The target was a mycothiol-dependent maleylpyruvate isomerase metal-binding domain-containing protein from the Terrabacteria group, possibly just one domain of it: MNVDDIWNTIDEQRARTADLLEQLTEDEWSRPSLCEGWTVRDVAAHLTLQQLTVVDLVRMALRHPGGVNTIIRESSRHRARQPTAELIADLRGMIGSRRHNVGILPLETMIDLLVHGQDIAIPLQRDLPMPPDAATAGATRLWSTRGTGKARVFADLPLDGFRLTATDAEWSSGSGPEVRGPISAILLLLSGRRAGLSRLEGDGAGELRRRLAHA

The starting design was a 91-residue minibinder: MFFDPTDDDGDGYYMFVYTFLQNLNNDHIDQMMEDVKRAFPVLTDEEVEYFSERFKRVLNMTDVSGYERARRFNNLFKEFVEFIREKLERQ

Modelled complex:
């Protein structure tokens, strides 16, 4: 995907996510997301923090003393206090902008939208499309950085010894017994989410599930 | 997704910090520190340069794991923010 394709996908995904959020009941906003300890509201608020400058980060850190995880967690929770209409409006207000968090690539902004969209949709049993070409680009990025120590949460996934193969896109990586399924389920797996495992099949799928149950 | 919301920053040098460091060079550090100086005029040129050189030194480390580099960068960021807080409190 070129940069223009990435930004067009970000705009589309922001619109889709905002449309989904508008349909939610008050009860659904309060339900747990796939992010442990975060509600659907917390994840939605977190998605409004995708255009931070370094000055924004310093101001947030002054308000919420600590390291990056503490700052982001507490800033997301603080944002989550806003009315849901304001969170939706903030997300829609980013459509068409090419601003992104300092130190984060446009591709990584897209991955955040794809994966965090599922952190909202899957627990609510709602559909949120993940374009296969976008999920393919995301999977390639996450695969290329796994095992490098750049992302501890991804470095601990027990994926060695499997061949991952998409059924709906031209993407395959690794070697060993095959694990096949939609590229969306593969992206979720690579991002540490187990919610797509039921959509993965093949000779390696049983052993992969067993390893993830023990991890 | 690049953050673990259940983890305190002791071990929390997650994908955000790794992605942040992977995508930066010294010119980015210079621009970021200039932006911070503009937003926080309590900071002197000497103080900004002191922290700028330290951030660049951590960014360019090759003798430690990416894990350790990210941890050191995060700790330096915390030190810088605390320095700013103390300066602001003395105004």
């Amino acid at each position: 995907m070129n940069v223009d394709d990435i930004w067009n996908t970000i705009d589309e995904q922001r619109a889709r996510t905002a449309d989904l959020l508008e349909q939610l009941t008050e009860d659904e906003w309060s339900r747990p997301s796939l992010c442990e300890g975060w509600t659907v509201r917390d994840v939605a608020a977190h998605l409004t923090l995708q255009q931070l400058t370094v000055v924004d980060l310093v101001r947030m850190a002054l308000r919420h003393p600590g390291g990056v995880n503490t700052i982001i967690r507490e800033s997301s929770r603080h944002r989550a206090r806003q009315p849901t209409a304001e969170l939706i409006a903030d997300l829609r207000g980013m459509i068409g902008s090419r601003r992104h968090n300092v130190g984060i690539l446009p591709l990584e902004t897209m991955i955040d939208l794809l994966v965090h969209g599922q952190d909202i949709a899957i627990p609510l049993q709602r559909d949120l499309p993940m374009p296969p070409d976008a999920a393919t680009a995301g999977a390639t990025r996450l695969w290329s950085t796994r095992g490098t120590g750049k992302a501890r949460v991804f470095a601990d996934l027990p994926l060695d010894g499997f061949r991952l193969t998409a059924t709906d896109a031209e993407w395959s990586s690794g070697s060993g017994p095959e694990v096949r399924g939609p590229i969306s389920a593969i992206l979720l797996l690579l991002s540490g989410r187990r919610a797509g495992l039921s959509r993965l099949e093949g000779d390696g799928a049983g052993e992969l599930r067993r390893r993830l149950a023990h991890a | 997704m690049f953050f673990d919301p259940t983890d305190d920053d002791g071990d929390g040098y997650y994908m955000f910090v790794y992605t942040f460091l992977q995508n930066l060079n010294n010119d980015h550090i210079d621009q970021m520190m200039e932006d911070v100086k503009r937003a926080f005029p309590v900071l002197t040129d000497e103080e900004v340069e002191y922290f700028s050189e330290r951030f660049k030194r951590v960014l360019n480390m090759t003798d430690v794991s990416g894990y350790e580099r990210a941890r050191r960068f995060n700790n330096l960021f915390k030190e810088f923010v605390e320095f700013i807080r103390e300066k602001l409190e003395r105004q």

The site spanned target helices and loops. The binder's opening loop lay against target W38, H46, I111 and V115 and formed hydrogen bonds along target G67 to T70. Its first helix met target V68 and V102 to L105, while its second and fourth helices covered a hydrophobic patch between target V54 and L62. All structures and binding effects here were predicted by computation, not measured.

The first mutant combined M15G and F16Y in the binder's first helix, where M15 had touched target F154 and F16 had rested on target V68 and I104. The pair was predicted to boost binding and became the running best. G15 had no steady contact, Y16 lay against target I72 and I104, and binder P5 reached target C35. Tyrosine preserves an aromatic ring while adding a hydroxyl, but neither substitution could be credited alone.

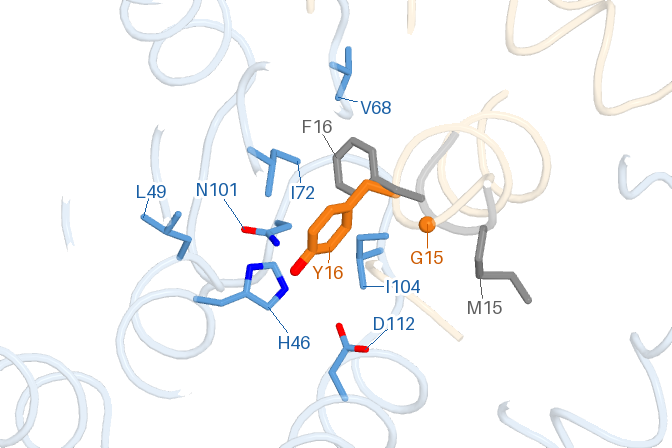
F16Y and M15G, with old side chains gray, new ones orange and target residues, including V68, I72 and I104, blue. The close-ups each come from a single predicted structure, whose polar contacts are dashed; only those that persist from model to model count as bonds in the text.

Y18H changed a first-helix tyrosine that leaned on target K150. Predicted binding held steady, and the running best stood. H18 touched target T148 and hydrogen-bonded to its backbone, while binder D7 gained a salt bridge to target R152. One set of contacts may simply have replaced another of similar worth.

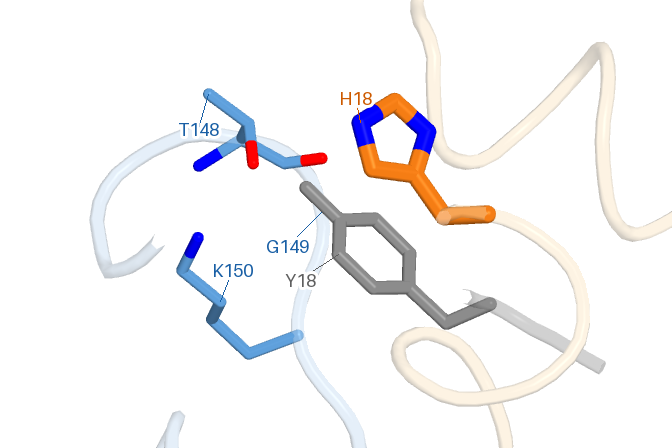
Y18H beside target T148, G149 and K150.

In the opening loop, F2V replaced a phenylalanine that lay against target E108. This substitution was predicted to boost binding and was carried forward. V2 nestled against target I111 and V115, and the backbone of binder F3 gained a hydrogen bond to target H116, although binder M1 lost target L142. The smaller branched side chain probably let the loop settle better on this hydrophobic surface.

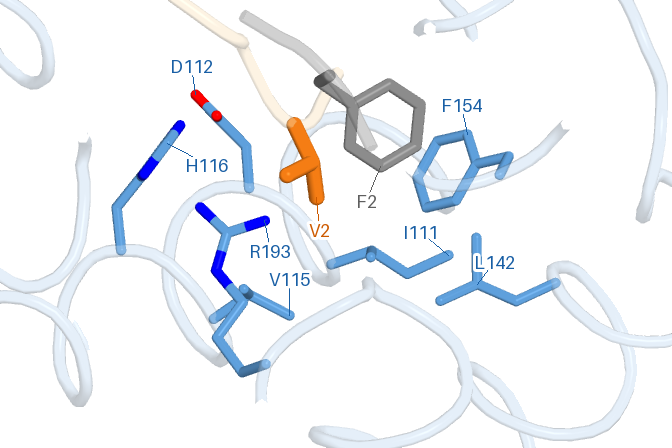
F2V among target I111, V115, H116 and F154.

Y14S altered a loop residue whose backbone hydrogen-bonded to that of target G149. It made no appreciable difference to predicted binding and was not kept. S14 hydrogen-bonded to target N69, as did the backbone of binder D7. Binder Y13 picked up a bond to the target G149 backbone, perhaps compensating for the one lost.

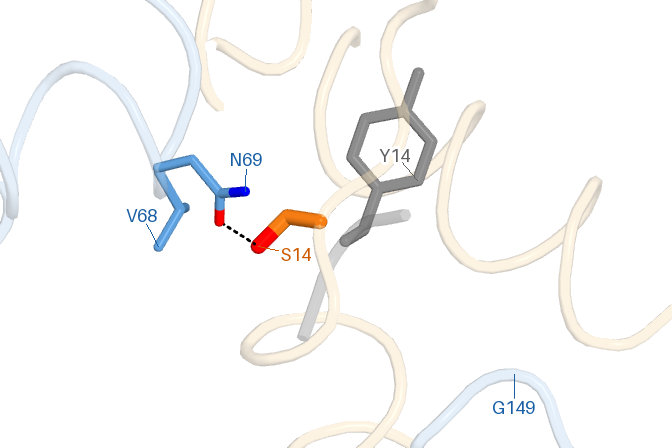
Y14S with target V68, N69 and G149.

Y16R and V17M came together in the first helix. In the running best, Y16 touched target L57, V68, I72, N101 and I104 and hydrogen-bonded to the target V102 backbone, while V17 touched target V68. The mutant was predicted to diminish binding and was dropped. R16 made only a hydrogen bond to target N69, M17 found no steady partner, and binder D11 lost its salt bridge to target R152. A charged side chain probably suited this largely hydrophobic pocket poorly, though V17M may have contributed too.

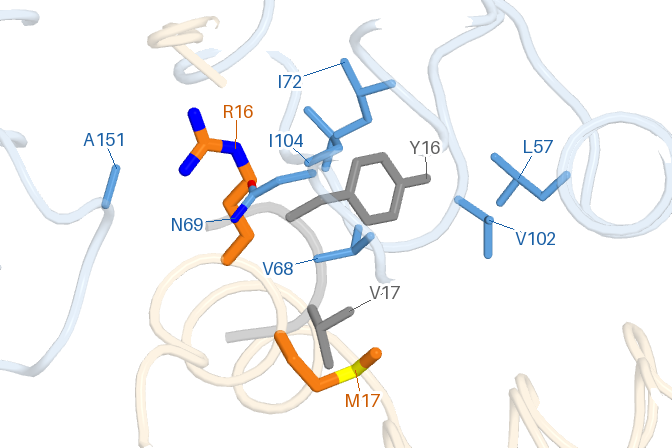
Y16R and V17M near target V68, N69, I72 and I104.

Y14R put arginine at the loop position that shared a backbone hydrogen bond with target G149. Predicted to diminish binding, it was set aside. R14 only grazed target R152, and binder Y13 lost its packing against target G149. Since serine had been tolerated, repulsion between the arginines seemed a likelier cause than loss of the ring.

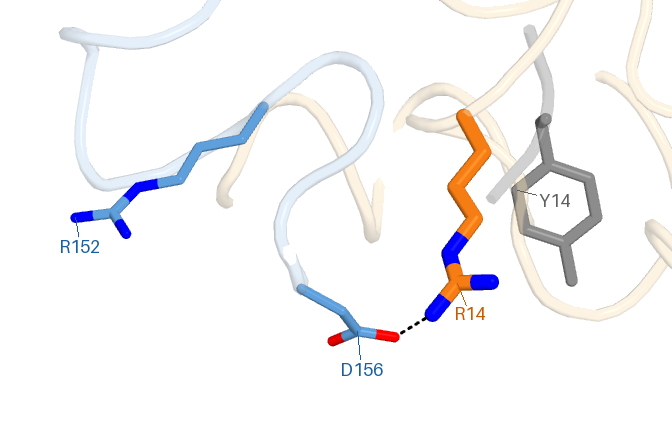
Y14R near target R152 and D156, with the old binder overlaid on the new pose.

Another mutant paired Y14S with E47D. Y14 had its backbone bond to target G149, whereas E47, in the third helix, had no lasting target contact. Predicted binding was essentially unchanged, so neither was adopted. S14 again bonded to target N69 and D47 stayed out of contact, suggesting that the shorter acid mattered little.

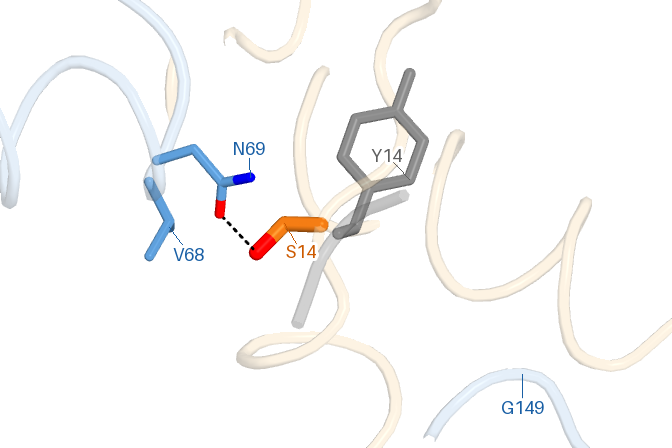
Y14S in the double mutant, beside target V68, N69 and G149.

V81I enlarged a fourth-helix residue that sat against target A61 and L62. The prediction was for similar binding, and valine stayed. I81 also reached target V58, but binder F77 lost that same contact and binder R85 lost its packing on target L62. The extra bulk apparently just redistributed the packing.

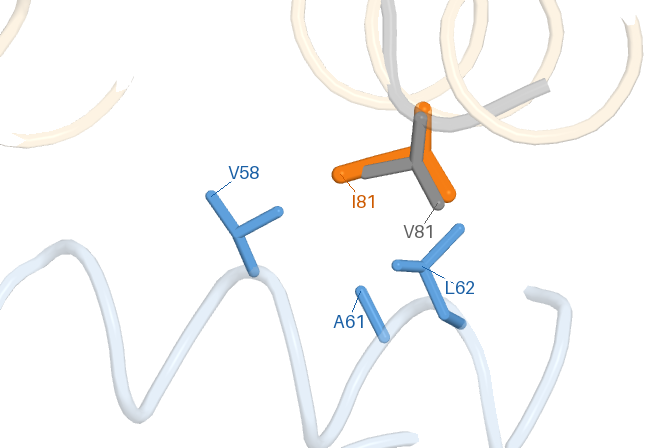
V81I facing target V58, A61 and L62.

L24I moved the branch point of a loop side chain that rested on target G103. The change was predicted to boost binding and joined the running best. I24 merely brushed target G103, and binder N23 stopped packing against it as well. These thinner contacts did not explain the gain.

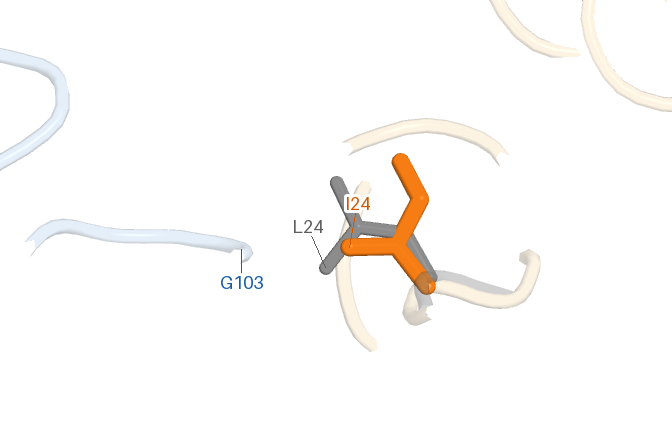
L24I next to target G103.

Y14S was then made in this new background, where Y14 only skimmed target N69 and K150. Predicted binding stayed level, and tyrosine remained. S14 and binder D7 hydrogen-bonded to target N69, but binder D4 and D7 lost their bonds to the backbones of target V153 and R152, respectively. Gains and losses across the loop plausibly cancelled.

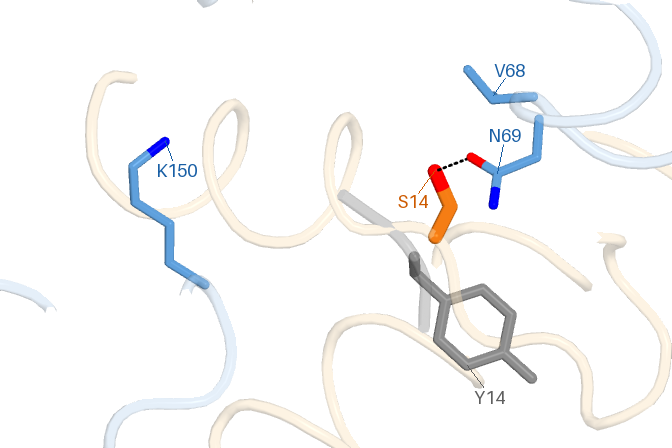
Y14S alongside target V68, N69 and K150.

D9H and G12F both fell in the opening loop. D9 hydrogen-bonded to the target backbone from G67 through T70 and to the T70 side chain, while G12 lightly touched target G149. Together they were predicted to diminish binding, and both were discarded. H9 barely reached target R152, F12 barely reached target N69, and binder D7 lost hydrogen bonds to target R73 and R152. A carboxylate can accept bonds from several backbone amides at once, which histidine probably could not match, but replacing the flexible glycine may also have distorted the loop.

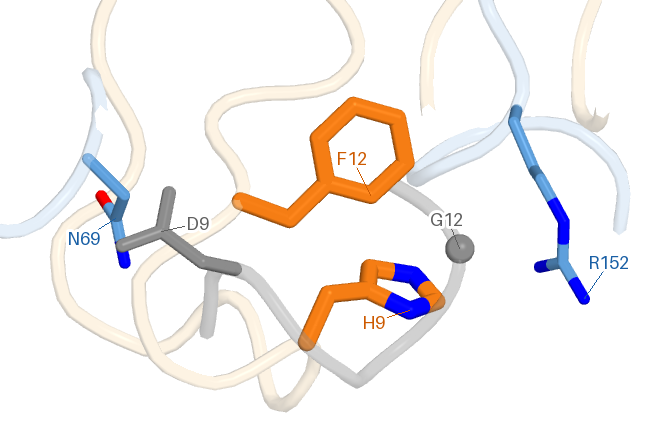
D9H and G12F near target N69 and R152, with the old binder overlaid on the new pose.

Y14N placed a small amide where tyrosine had glanced off target N69 and K150. With no clear shift in predicted binding, the running best was retained. N14 made only faint contact with target N69 and G149. The backbone of binder D8 gained a bond to target N69 while binder Y67 lost hold of target T148, possibly an even trade.

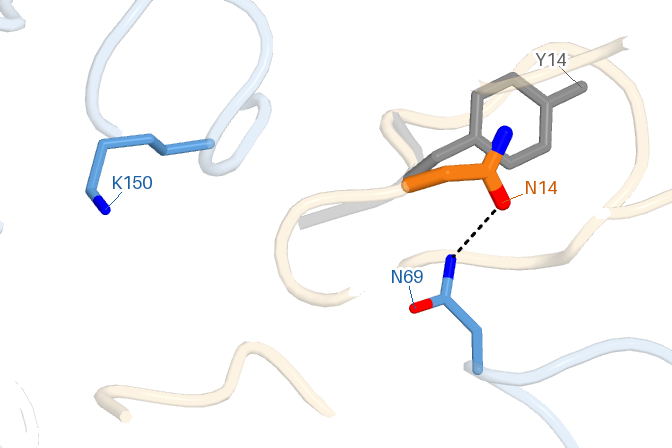
Y14N with target N69 and K150.

K78A trimmed a fourth-helix lysine that lay along target G66 and G67. The effect on predicted binding was negligible, and the substitution was left out. A78 scarcely touched target G66, so the lysine's packing had probably contributed little.

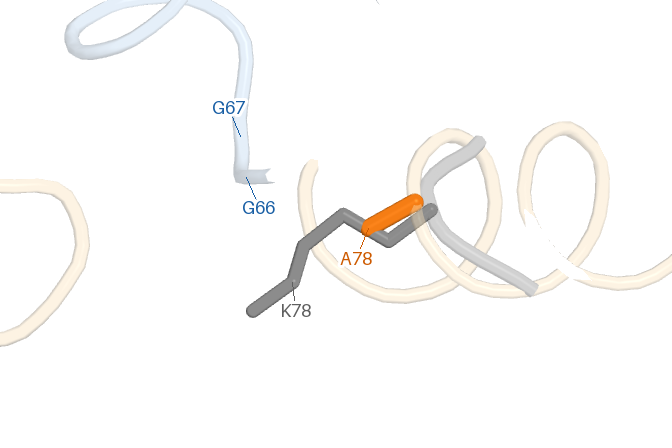
K78A beside target G66 and G67.

Y67F removed the hydroxyl from a fourth-helix tyrosine that touched target T148 and G149 and hydrogen-bonded to their backbones. Binding was predicted to be much the same, and Y67 stayed. F67 kept only the packing on target G149. Those hydrogen bonds may have offered little advantage over bonds to water.

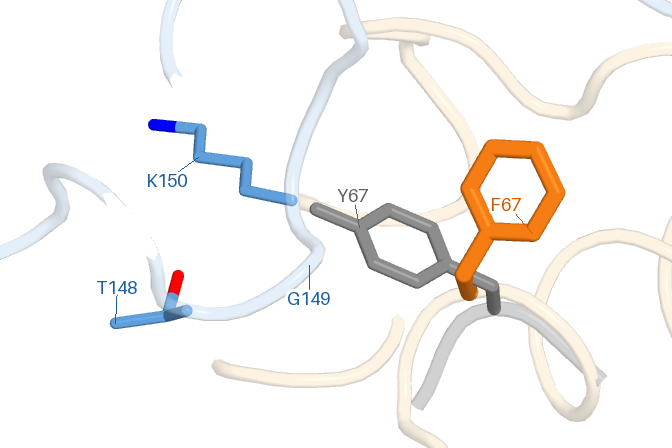
Y67F near target T148, G149 and K150.

G15I added a side chain to a first-helix glycine whose backbone bonded to that of target K150. This left predicted binding about where it was, so glycine remained. I15 preserved the bond and pressed against target K150, A151 and F154. The contacts did not reveal why the added packing brought no benefit.

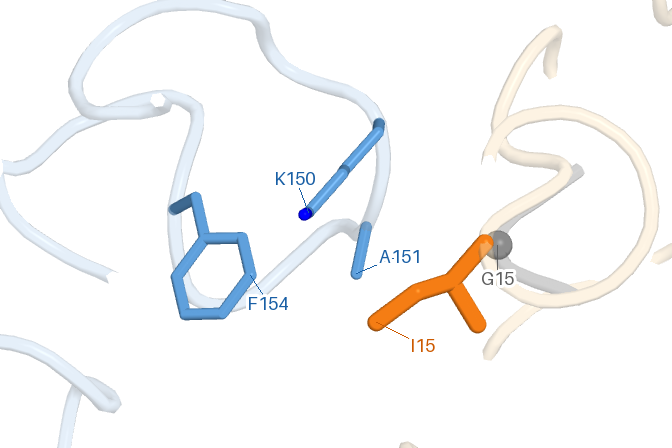
G15I with target K150, A151 and F154.

The overall best design carried F2V, M15G, F16Y and L24I, which together were predicted to boost binding greatly over the start: MVFDPTDDDGDGYYGYVYTFLQNINNDHIDQMMEDVKRAFPVLTDEEVEYFSERFKRVLNMTDVSGYERARRFNNLFKEFVEFIREKLERQ

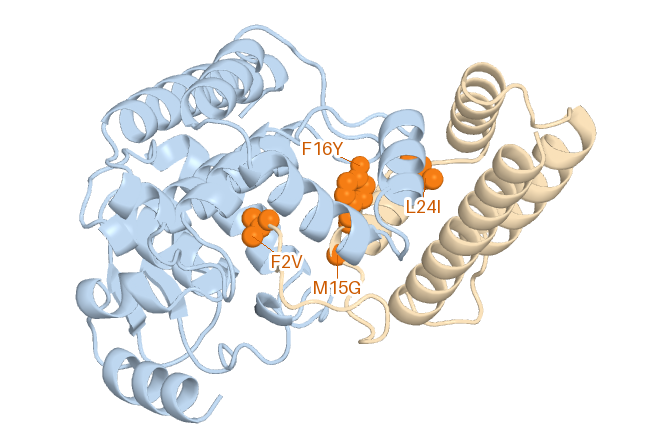
The final complex, with the target pale blue, the binder pale orange and side chains that differ from the start as orange spheres.

The predictions favored a binder that combined hydrophobic packing with hydrogen bonds to the target's loop backbones. At binder position 2 they preferred a compact valine, against target I111 and V115, to phenylalanine. At position 24 they preferred isoleucine to leucine, for no evident reason. Paired substitutions pointed, less certainly, to an aromatic Y16 among target V68, I72 and I104, a small hydrophobic V17 beside it, and a carboxylate at position 9 facing target G67 to T70. Binder F3 and P5 also anchored the opening loop, and M32, V36, F40 and F77 covered the hydrophobic patch, though none of these was varied.

Binder position 14 tolerated tyrosine or a small, neutral polar residue, and the single substitutions at 15, 18, 67, 78 and 81 made little difference. The predictions disfavored arginine at position 14 near target R152, the pairing of Y16R with V17M, and the joint replacement of D9 and G12 with bulky rings.